# Reshaping a helical minibinder for a Halosegnis DUF7260 protein

The starting design is a 67-residue minibinder that lays two helices against a DUF7260 domain-containing protein from Halosegnis.

The target sequence, possibly a single domain of that protein: MAQTAIESLDEARETLREERRRVADEREAFDRFAHLLAGVEAETPTADTGSRALLVDGGASAGARAVRDHYRSTVMSVPHYDSDYGDSYRESLAIEFGPDVAAALDSGFDARTKQAVHAAARDAHADRDRFVDALDGEAVALANHRERCLAIAEECLDIADEARDCADYGTLDALRTRCLTLEADCDDLAGERQRAVRACRVDLGLPDAYPNLQEYLYAPLGVDYPVLAATTDIAARLRDCRQTVERRLALAS

The starting binder: MLSKSEQIEKMLEFVDVIEEVSGMDFSEMYEEIEESEDEEESIKIIHKYIRKGFPEFIKVVREKNNS

Predicted starting complex, target first:
Amino acid sequence: MAQTAIESLDEARETLREERRRVADEREAFDRFAHLLAGVEAETPTADTGSRALLVDGGASAGARAVRDHYRSTVMSVPHYDSDYGDSYRESLAIEFGPDVAAALDSGFDARTKQAVHAAARDAHADRDRFVDALDGEAVALANHRERCLAIAEECLDIADEARDCADYGTLDALRTRCLTLEADCDDLAGERQRAVRACRVDLGLPDAYPNLQEYLYAPLGVDYPVLAATTDIAARLRDCRQTVERRLALAS
Amino acid sequence: MLSKSEQIEKMLEFVDVIEEVSGMDFSEMYEEIEESEDEEESIKIIHKYIRKGFPEFIKVVREKNNS
Repeated sequence: MAQTAIESLDEARETLREERRRVADEREAFDRFAHLLAGVEAETPTADTGSRALLVDGGASAGARAVRDHYRSTVMSVPHYDSDYGDSYRESLAIEFGPDVAAALDSGFDARTKQAVHAAARDAHADRDRFVDALDGEAVALANHRERCLAIAEECLDIADEARDCADYGTLDALRTRCLTLEADCDDLAGERQRAVRACRVDLGLPDAYPNLQEYLYAPLGVDYPVLAATTDIAARLRDCRQTVERRLALAS
Repeated sequence: MLSKSEQIEKMLEFVDVIEEVSGMDFSEMYEEIEESEDEEESIKIIHKYIRKGFPEFIKVVREKNNS
């Protein structure tokens, strides 16, 4: 039914809002981490006794411990961290910054390591920023598509209501033509949605064989393409409405 | 609308692509699924790992396109 199609679009919008909030929180966390990291002084690379004592005395330098504390207080402190990730510091670091950066922090915190960690933090922030942009594009598309689906569904109801009490051939023929126009509008809307999904794939650099943003977002809803599904449902109602009008036309002759 | 079983199968194919491309190891996911009480819980577990892996998957794909 048309109500079920709109409910599916609203569920998709809520899912998207929740994902955007999570990714935006992560974006802010990496930005804060990079800012805090700038305040951690790089350790001298000279081979004095202090450098070896720090490594022996816990496996981590003072700078490396400060980086760990900052990472825990930002990236690992987003509200969804435990439920969505639950990783240890070392696991998260290796995933987010790569095994080479994680290994470098085990060995110390010289200027080269600080630069590498800072660059990795900036990259993680930039990745989240691009992802938020993609989610914002999807949100605009969902809102626009929903509005247009609602307008078509309301016109379908108006046609059905007008047709109920009508025996006039000219009026019934106009209603049939209106149904055909709205069916064409649904086809255009579906085509527009398919092109938008392809454009999103191109923007993210995703080859055709790989999963896309919409599959990522809507997998837990059991419908990969809820927007196209909603459009198809409304088109089916329009066809039913047109067939009813056409039967009434045959009787009006 | 997919059945829960069909939905799980499709989501696991997604995980397989993420693992293949990113090199991440999701063996713990299968242990969590085995311990889950029903298909609803399994879907939540798989979705957790997809969320965990998708950003790295996108990053690796982007890096390959730049090389």

The binder's opening loop and helix 1 follow the target from Y210 to D224. Helix 3 sets F54 among target F131, L213 and Y216, while its R51, K52 and R62 form salt bridges with target D84, D87 and D127, respectively.

All structures here are modeled, so every effect on binding is a prediction, not a measurement. Each variant is built on and compared with the template, the best design so far.

## Helix 1 and the neighboring face of helix 3

Problem: What does V17I/K59R do, with one substitution on each contact helix?

Solution: Predicted affinity holds level. The larger I17 reaches target Y210 as well as P211, while R59 gives up the lysine's hydrogen bond to the target E96 backbone. These changes may be minor, or may cancel.

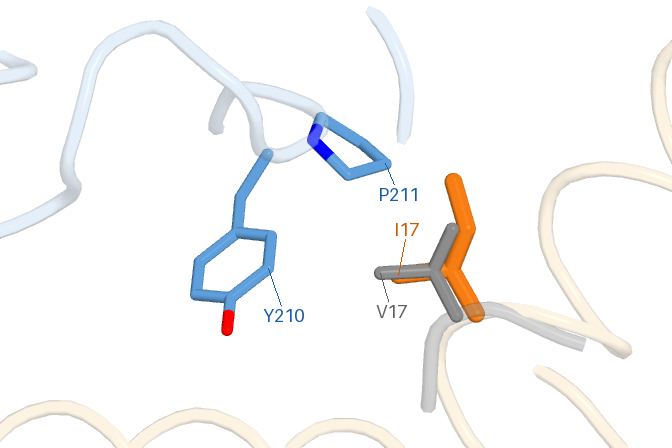
V17I beside target Y210 and P211, with the old side chain gray, the new one orange and target residues blue. In every panel, a dashed line is a polar contact in that particular model; the text counts only contacts that most of the models share.

Problem: How does V17W/K48H/N65L compare?

Solution: It ties in silico. In a shifted pose, W17 adds target Y210, and H48 trades target D84 for a hydrogen bond to the S83 backbone. L65 replaces a hydrogen bond with packing against target R130, L204 and G205. Touching more surface brings no net gain here.

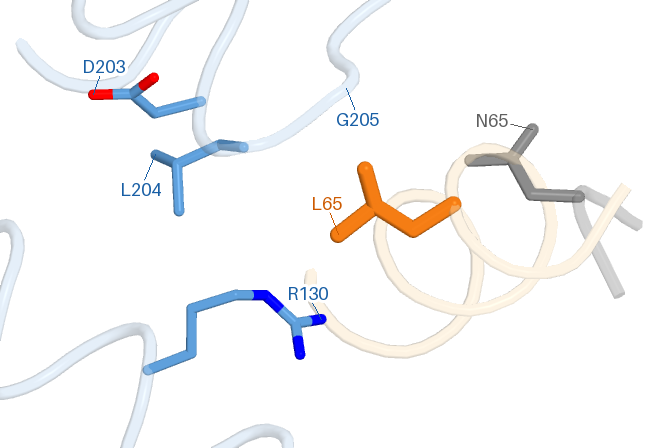
N65L near target R130, L204 and G205, with the old binder laid onto the new pose.

Problem: What follows from M11Y/H47V?

Solution: Predicted affinity falls. Y11 hydrogen-bonds to the target A219 backbone, but binder Q7 loses its bonds to A219 and P220. The short V47 only grazes target P220, where histidine rested. Either substitution could be responsible.

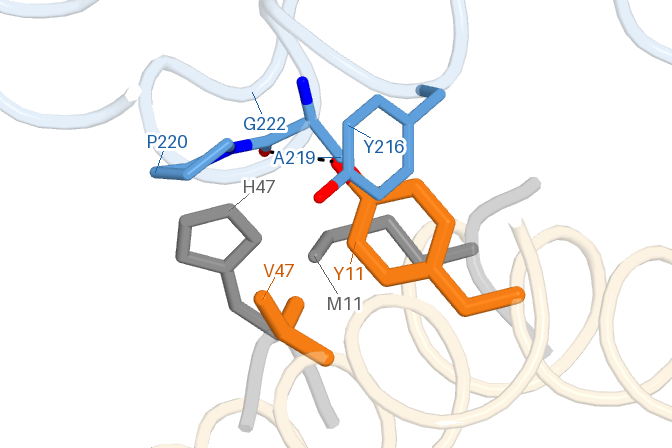
M11Y/H47V around target Y216, A219 and P220.

Problem: What happens when K10N/K48L replaces two lysines?

Solution: The predicted effect is neutral, though the pose shifts. N10 loses the salt bridge to target D224, while L48 still leans on target D84. Neither positive charge appears essential.

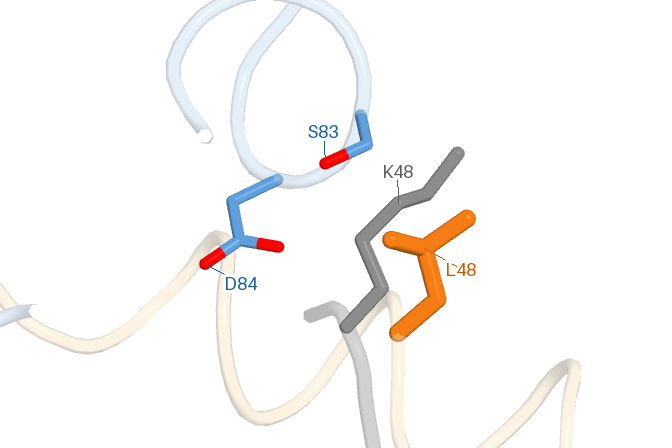
K48L beside target S83 and D84.

## Along helix 3

Problem: How does R51H/F54V fare in the middle of helix 3?

Solution: It is far inferior by the score, and the binder cannot be placed reliably. Histidine is shorter than arginine and mostly uncharged, probably a poor partner for target D84. Valine lacks the ring that met target F131, L213 and Y216. Either loss could matter.

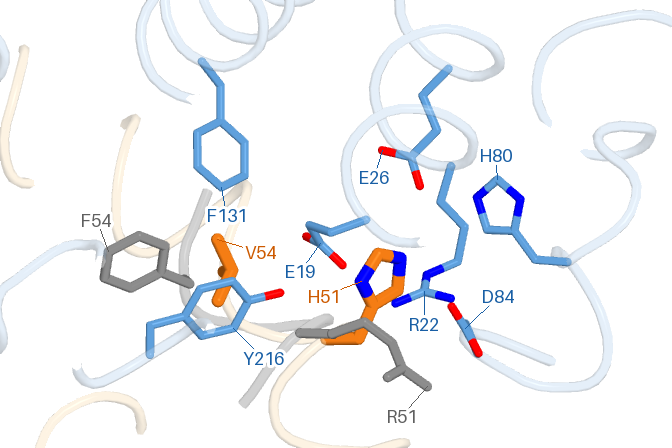
R51H/F54V with target R22, D84, F131 and Y216.

Problem: What about I43V/K59A/R62V, which trims three side chains on this helix?

Solution: It is predicted to weaken binding. V62 still touches target R130 but cannot form the salt bridge to D127. A59 loses the bond to target E96, and position 43 had little contact to lose. Since K59R shed that same bond without an overall penalty, the salt bridge is the likelier cost.

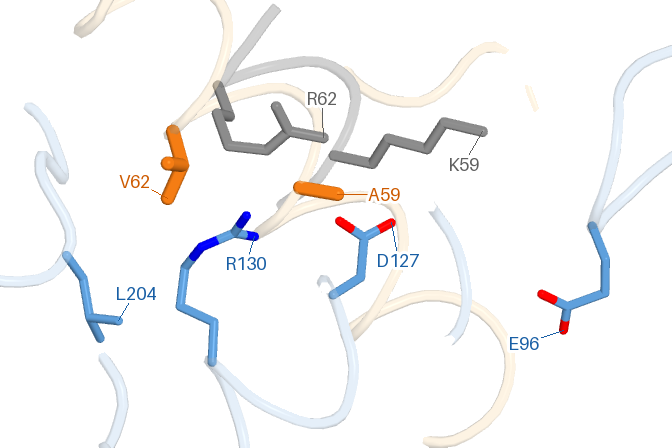
R62V and K59A near target E96, D127 and R130.

## Around the target's G222 loop

Problem: Does Q7I/V17I, on helix 1, change anything?

Solution: The variant is about equal by the score. I7 stays against target G222 but cannot hydrogen-bond to the A219 and P220 backbone, while I17 meets target A209 and Y210. The glutamine's bonds seem dispensable in this setting.

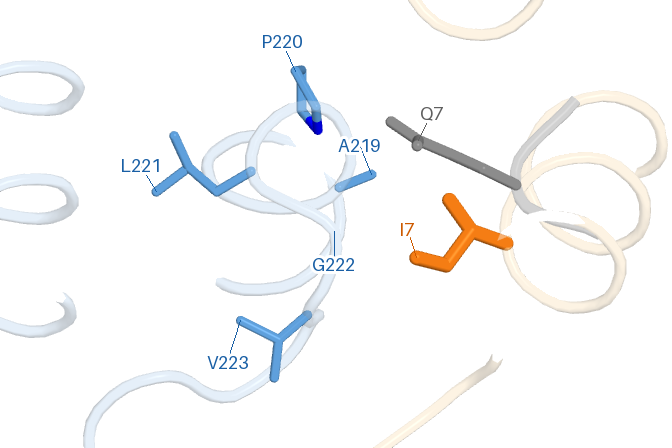
Q7I beside target A219, P220 and G222.

Problem: What comes of L2Y/I50M, in the opening loop and helix 3?

Solution: Predicted affinity rises, and this variant becomes the template. Y2 keeps its backbone hydrogen bond with target G222, lies along G222, V223 and D224, and adds a hydrogen bond to D224. A ring with a polar tip plausibly suits this partly polar loop. The flexible M50 keeps target Y216 and also reaches A219, so both substitutions may contribute.

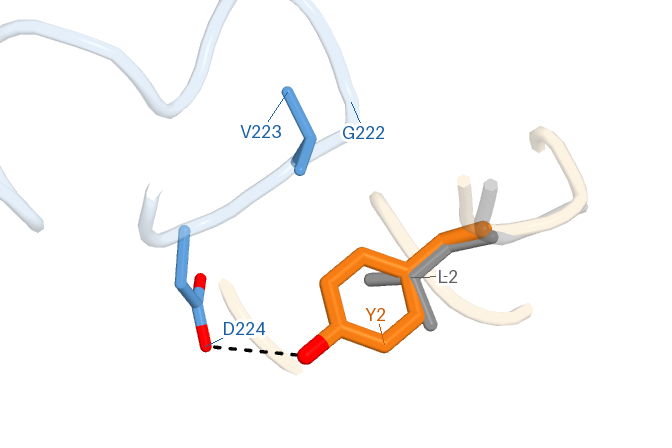
L2Y with target G222, V223 and D224.

## The surface around target D84 and F131

Problem: How does M1V/R51D/F54I behave?

Solution: It underperforms badly in silico, with no dependable pose. Binder M1 hardly touched the target, so suspicion falls on helix 3. D51 would put a negative charge near target D84, and I54 removes the ring from an aromatic cluster.

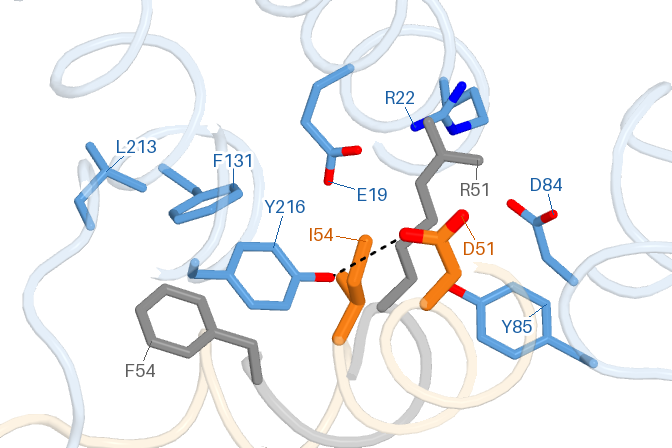
R51D and F54I with target R22, D84, F131 and Y216.

Problem: What does E56N/I58K do farther along helix 3?

Solution: Predicted binding is essentially unchanged. Position 56 remains at the fringe of target I95. K58 contacts target F131 in place of L206, perhaps using its hydrocarbon stem much as a nonpolar residue would.

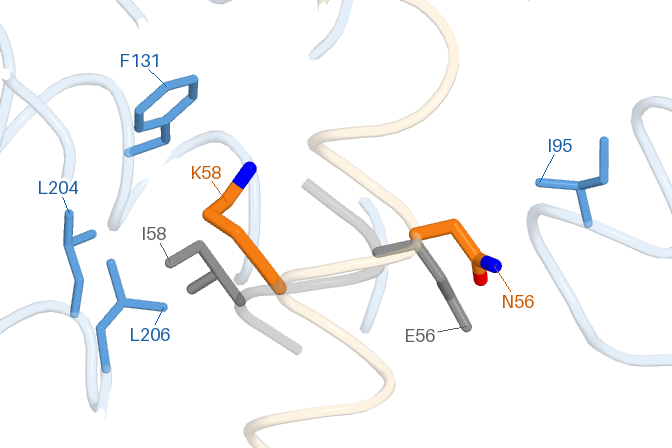
E56N/I58K near target I95, F131 and L206.

Problem: And V17R/R51P/K59L?

Solution: The predicted effect is strongly negative, and no trustworthy pose emerges. P51 cannot bridge to target D84 and may distort the helix, while R17 brings charge to a site that faced target Y210 and P211. Binder K59 was only marginally engaged.

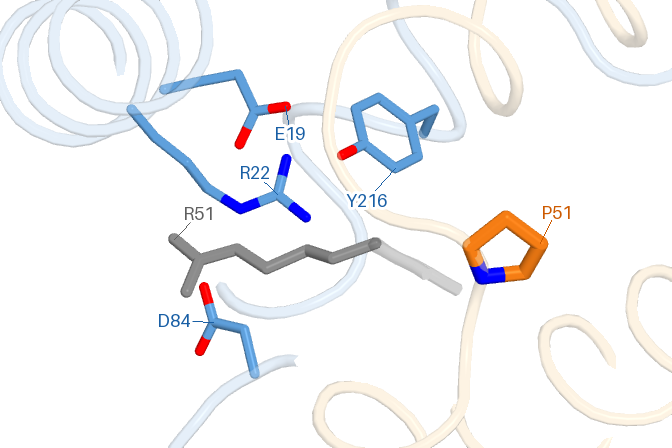
R51P laid onto the earlier pose, near target R22, D84 and Y216.

Problem: Where does F14Y/M24R/R51K land?

Solution: It roughly matches the template in silico. The pose shifts, Y14 moves toward target Y210, and K51 loses the salt bridge to target D84. In a binder loop, R24 leaves target I95 and pairs with D87, which may compensate. Keeping a positive charge at position 51 may also help.

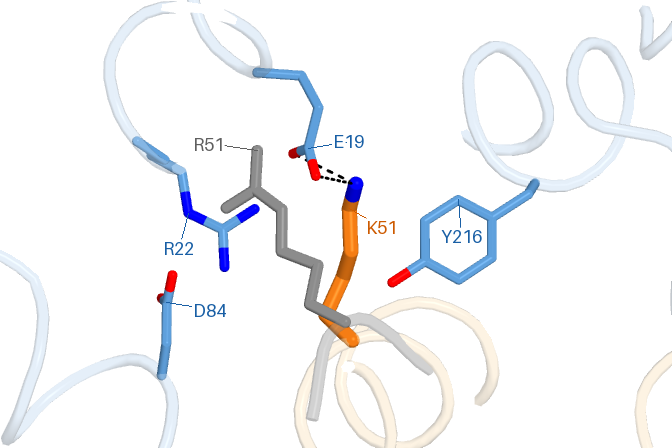
R51K with target E19, R22, D84 and Y216.

Problem: What is the effect of F14M/R51D/R62W?

Solution: Predicted affinity falls steeply, leaving the binder's placement uncertain. The variant removes the arginines that paired with target D84 and D127, plus the ring that lay against P211, E215 and Y216. Charge reversal at position 51 is again a suspect, though it is not isolated.

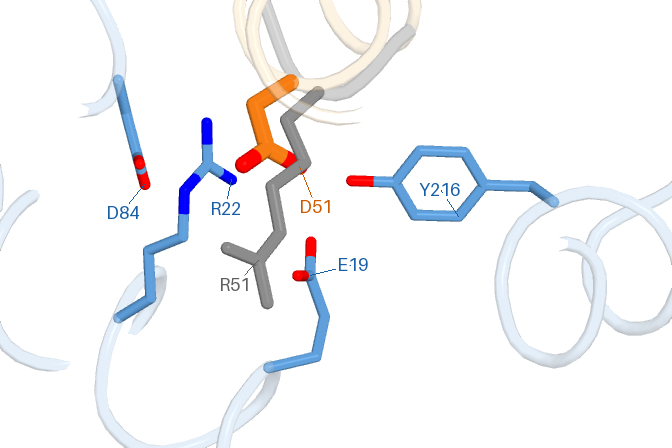
R51D laid onto the earlier pose, near target E19, R22 and D84.

## The polar edges

Problem: How does Q7T/V17T/H47Q perform?

Solution: It is predicted to weaken binding greatly. T7 and Q47 find hydrogen bonds to target D224 and the Y216 backbone, but the pose shifts. T17 loses target P211, and binder Y2, F14 and K48 lose target V223, E215 and D84, respectively. The new bonds apparently fail to repay the disturbed fit.

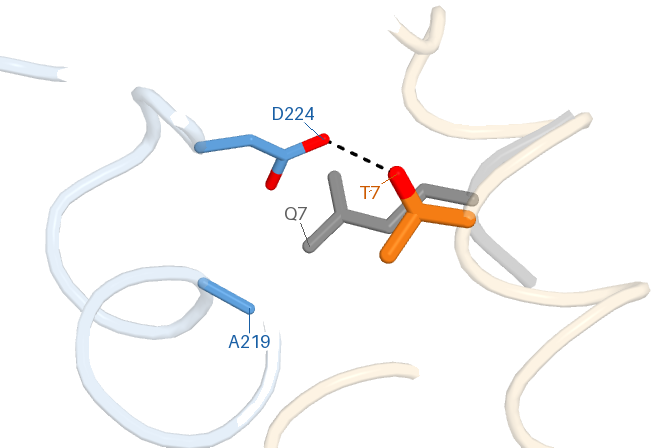
Q7T near target A219 and D224, with the old binder laid onto the new pose.

Problem: What happens with M24Q/K48D/K52H?

Solution: The variant is markedly inferior by the score. In a shifted pose, H52 hydrogen-bonds to the target backbone at D84 and Y85 but lacks the D87 salt bridge. Q24 and D48 scarcely reach target I95 and D84. Replacing two lysines, one with an acid, probably suits this acidic patch poorly.

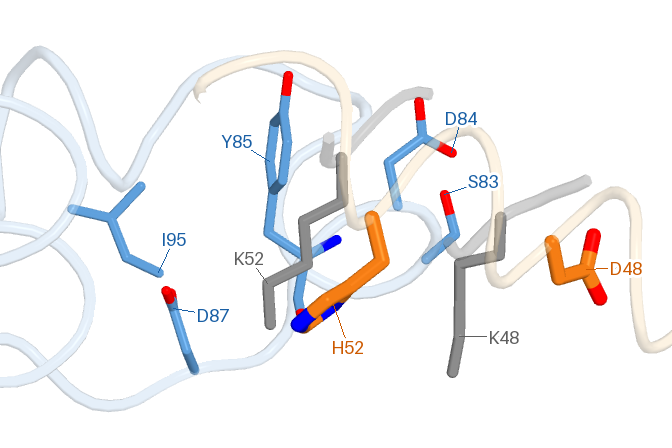
K52H and K48D beside target D84, Y85 and D87.

## The hydrophobic patch at target F131 and L206

Problem: What does F54Y/I58W do on helix 3?

Solution: It underperforms in silico. W58 spreads across target D127, R130, F131 and L204, yet Y54 loses target L213, and binder M50 and R51 lose A219 and Y216. The extra bulk or the new hydroxyl may unsettle the central packing.

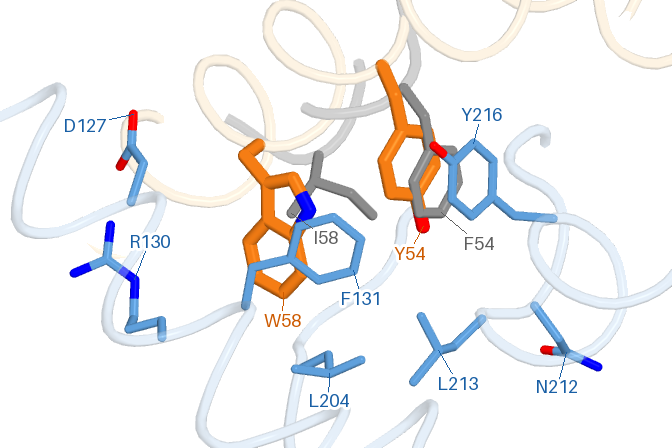
F54Y/I58W among target R130, F131, L213 and Y216.

Problem: How does P55V/E56P/V61A fare on the same helix?

Solution: The predicted effect is positive, and this variant becomes the template. P55 had no stable contact, whereas V55 nestles against target R128 and F131, a plausible source of the gain. P56 only skims target I95, and A61 keeps target Y210 while losing L206. Moving the proline could also alter the helix, so no single substitution earns the credit.

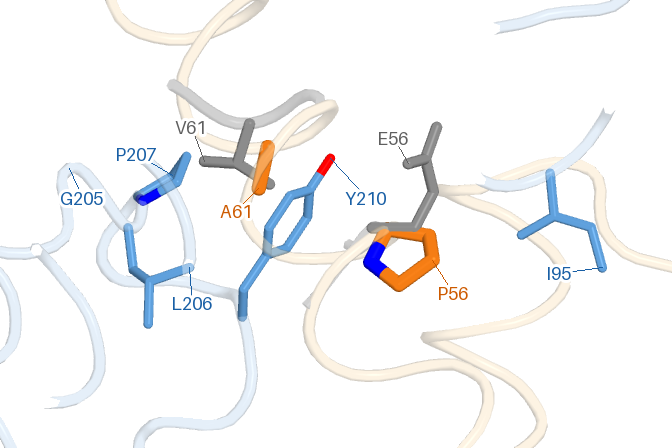
V61A and E56P near target I95, L206 and Y210.

## The whole interface

The best design carries L2Y/I50M/P55V/E56P/V61A. It is far superior to the start by the score, and its interface is predicted with confidence.

Its sequence: MYSKSEQIEKMLEFVDVIEEVSGMDFSEMYEEIEESEDEEESIKIIHKYMRKGFVPFIKVAREKNNS

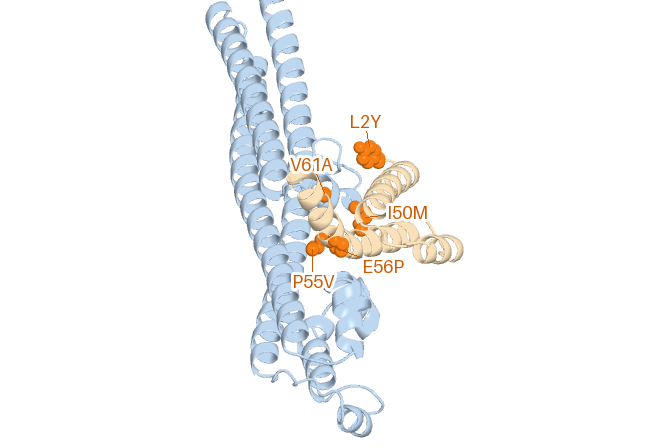
The final complex, with the target pale blue, the binder pale orange and side chains that differ from the start as orange spheres.

The predictions favor a nonpolar center: binder F14, M50 and F54 around target Y216, V55 against target F131, and F57 against target L206 and Y210. They also favor tyrosine at binder position 2, where it can both pack and hydrogen-bond along the target's G222 loop.

Around that center, the predictions favor long, positive side chains facing the target's acids: arginine or possibly lysine at binder position 51, lysine at 52 and arginine at 62. Position 17 accepts larger hydrophobic residues, and 48 accepts neutral ones.

Because substitutions always come in groups, the warnings are inferences too. The modeled results argue against acids at binder positions 48 and 51, histidine or proline at 51, and replacing H47 or F54. Added contacts look most useful when the existing central packing stays in place.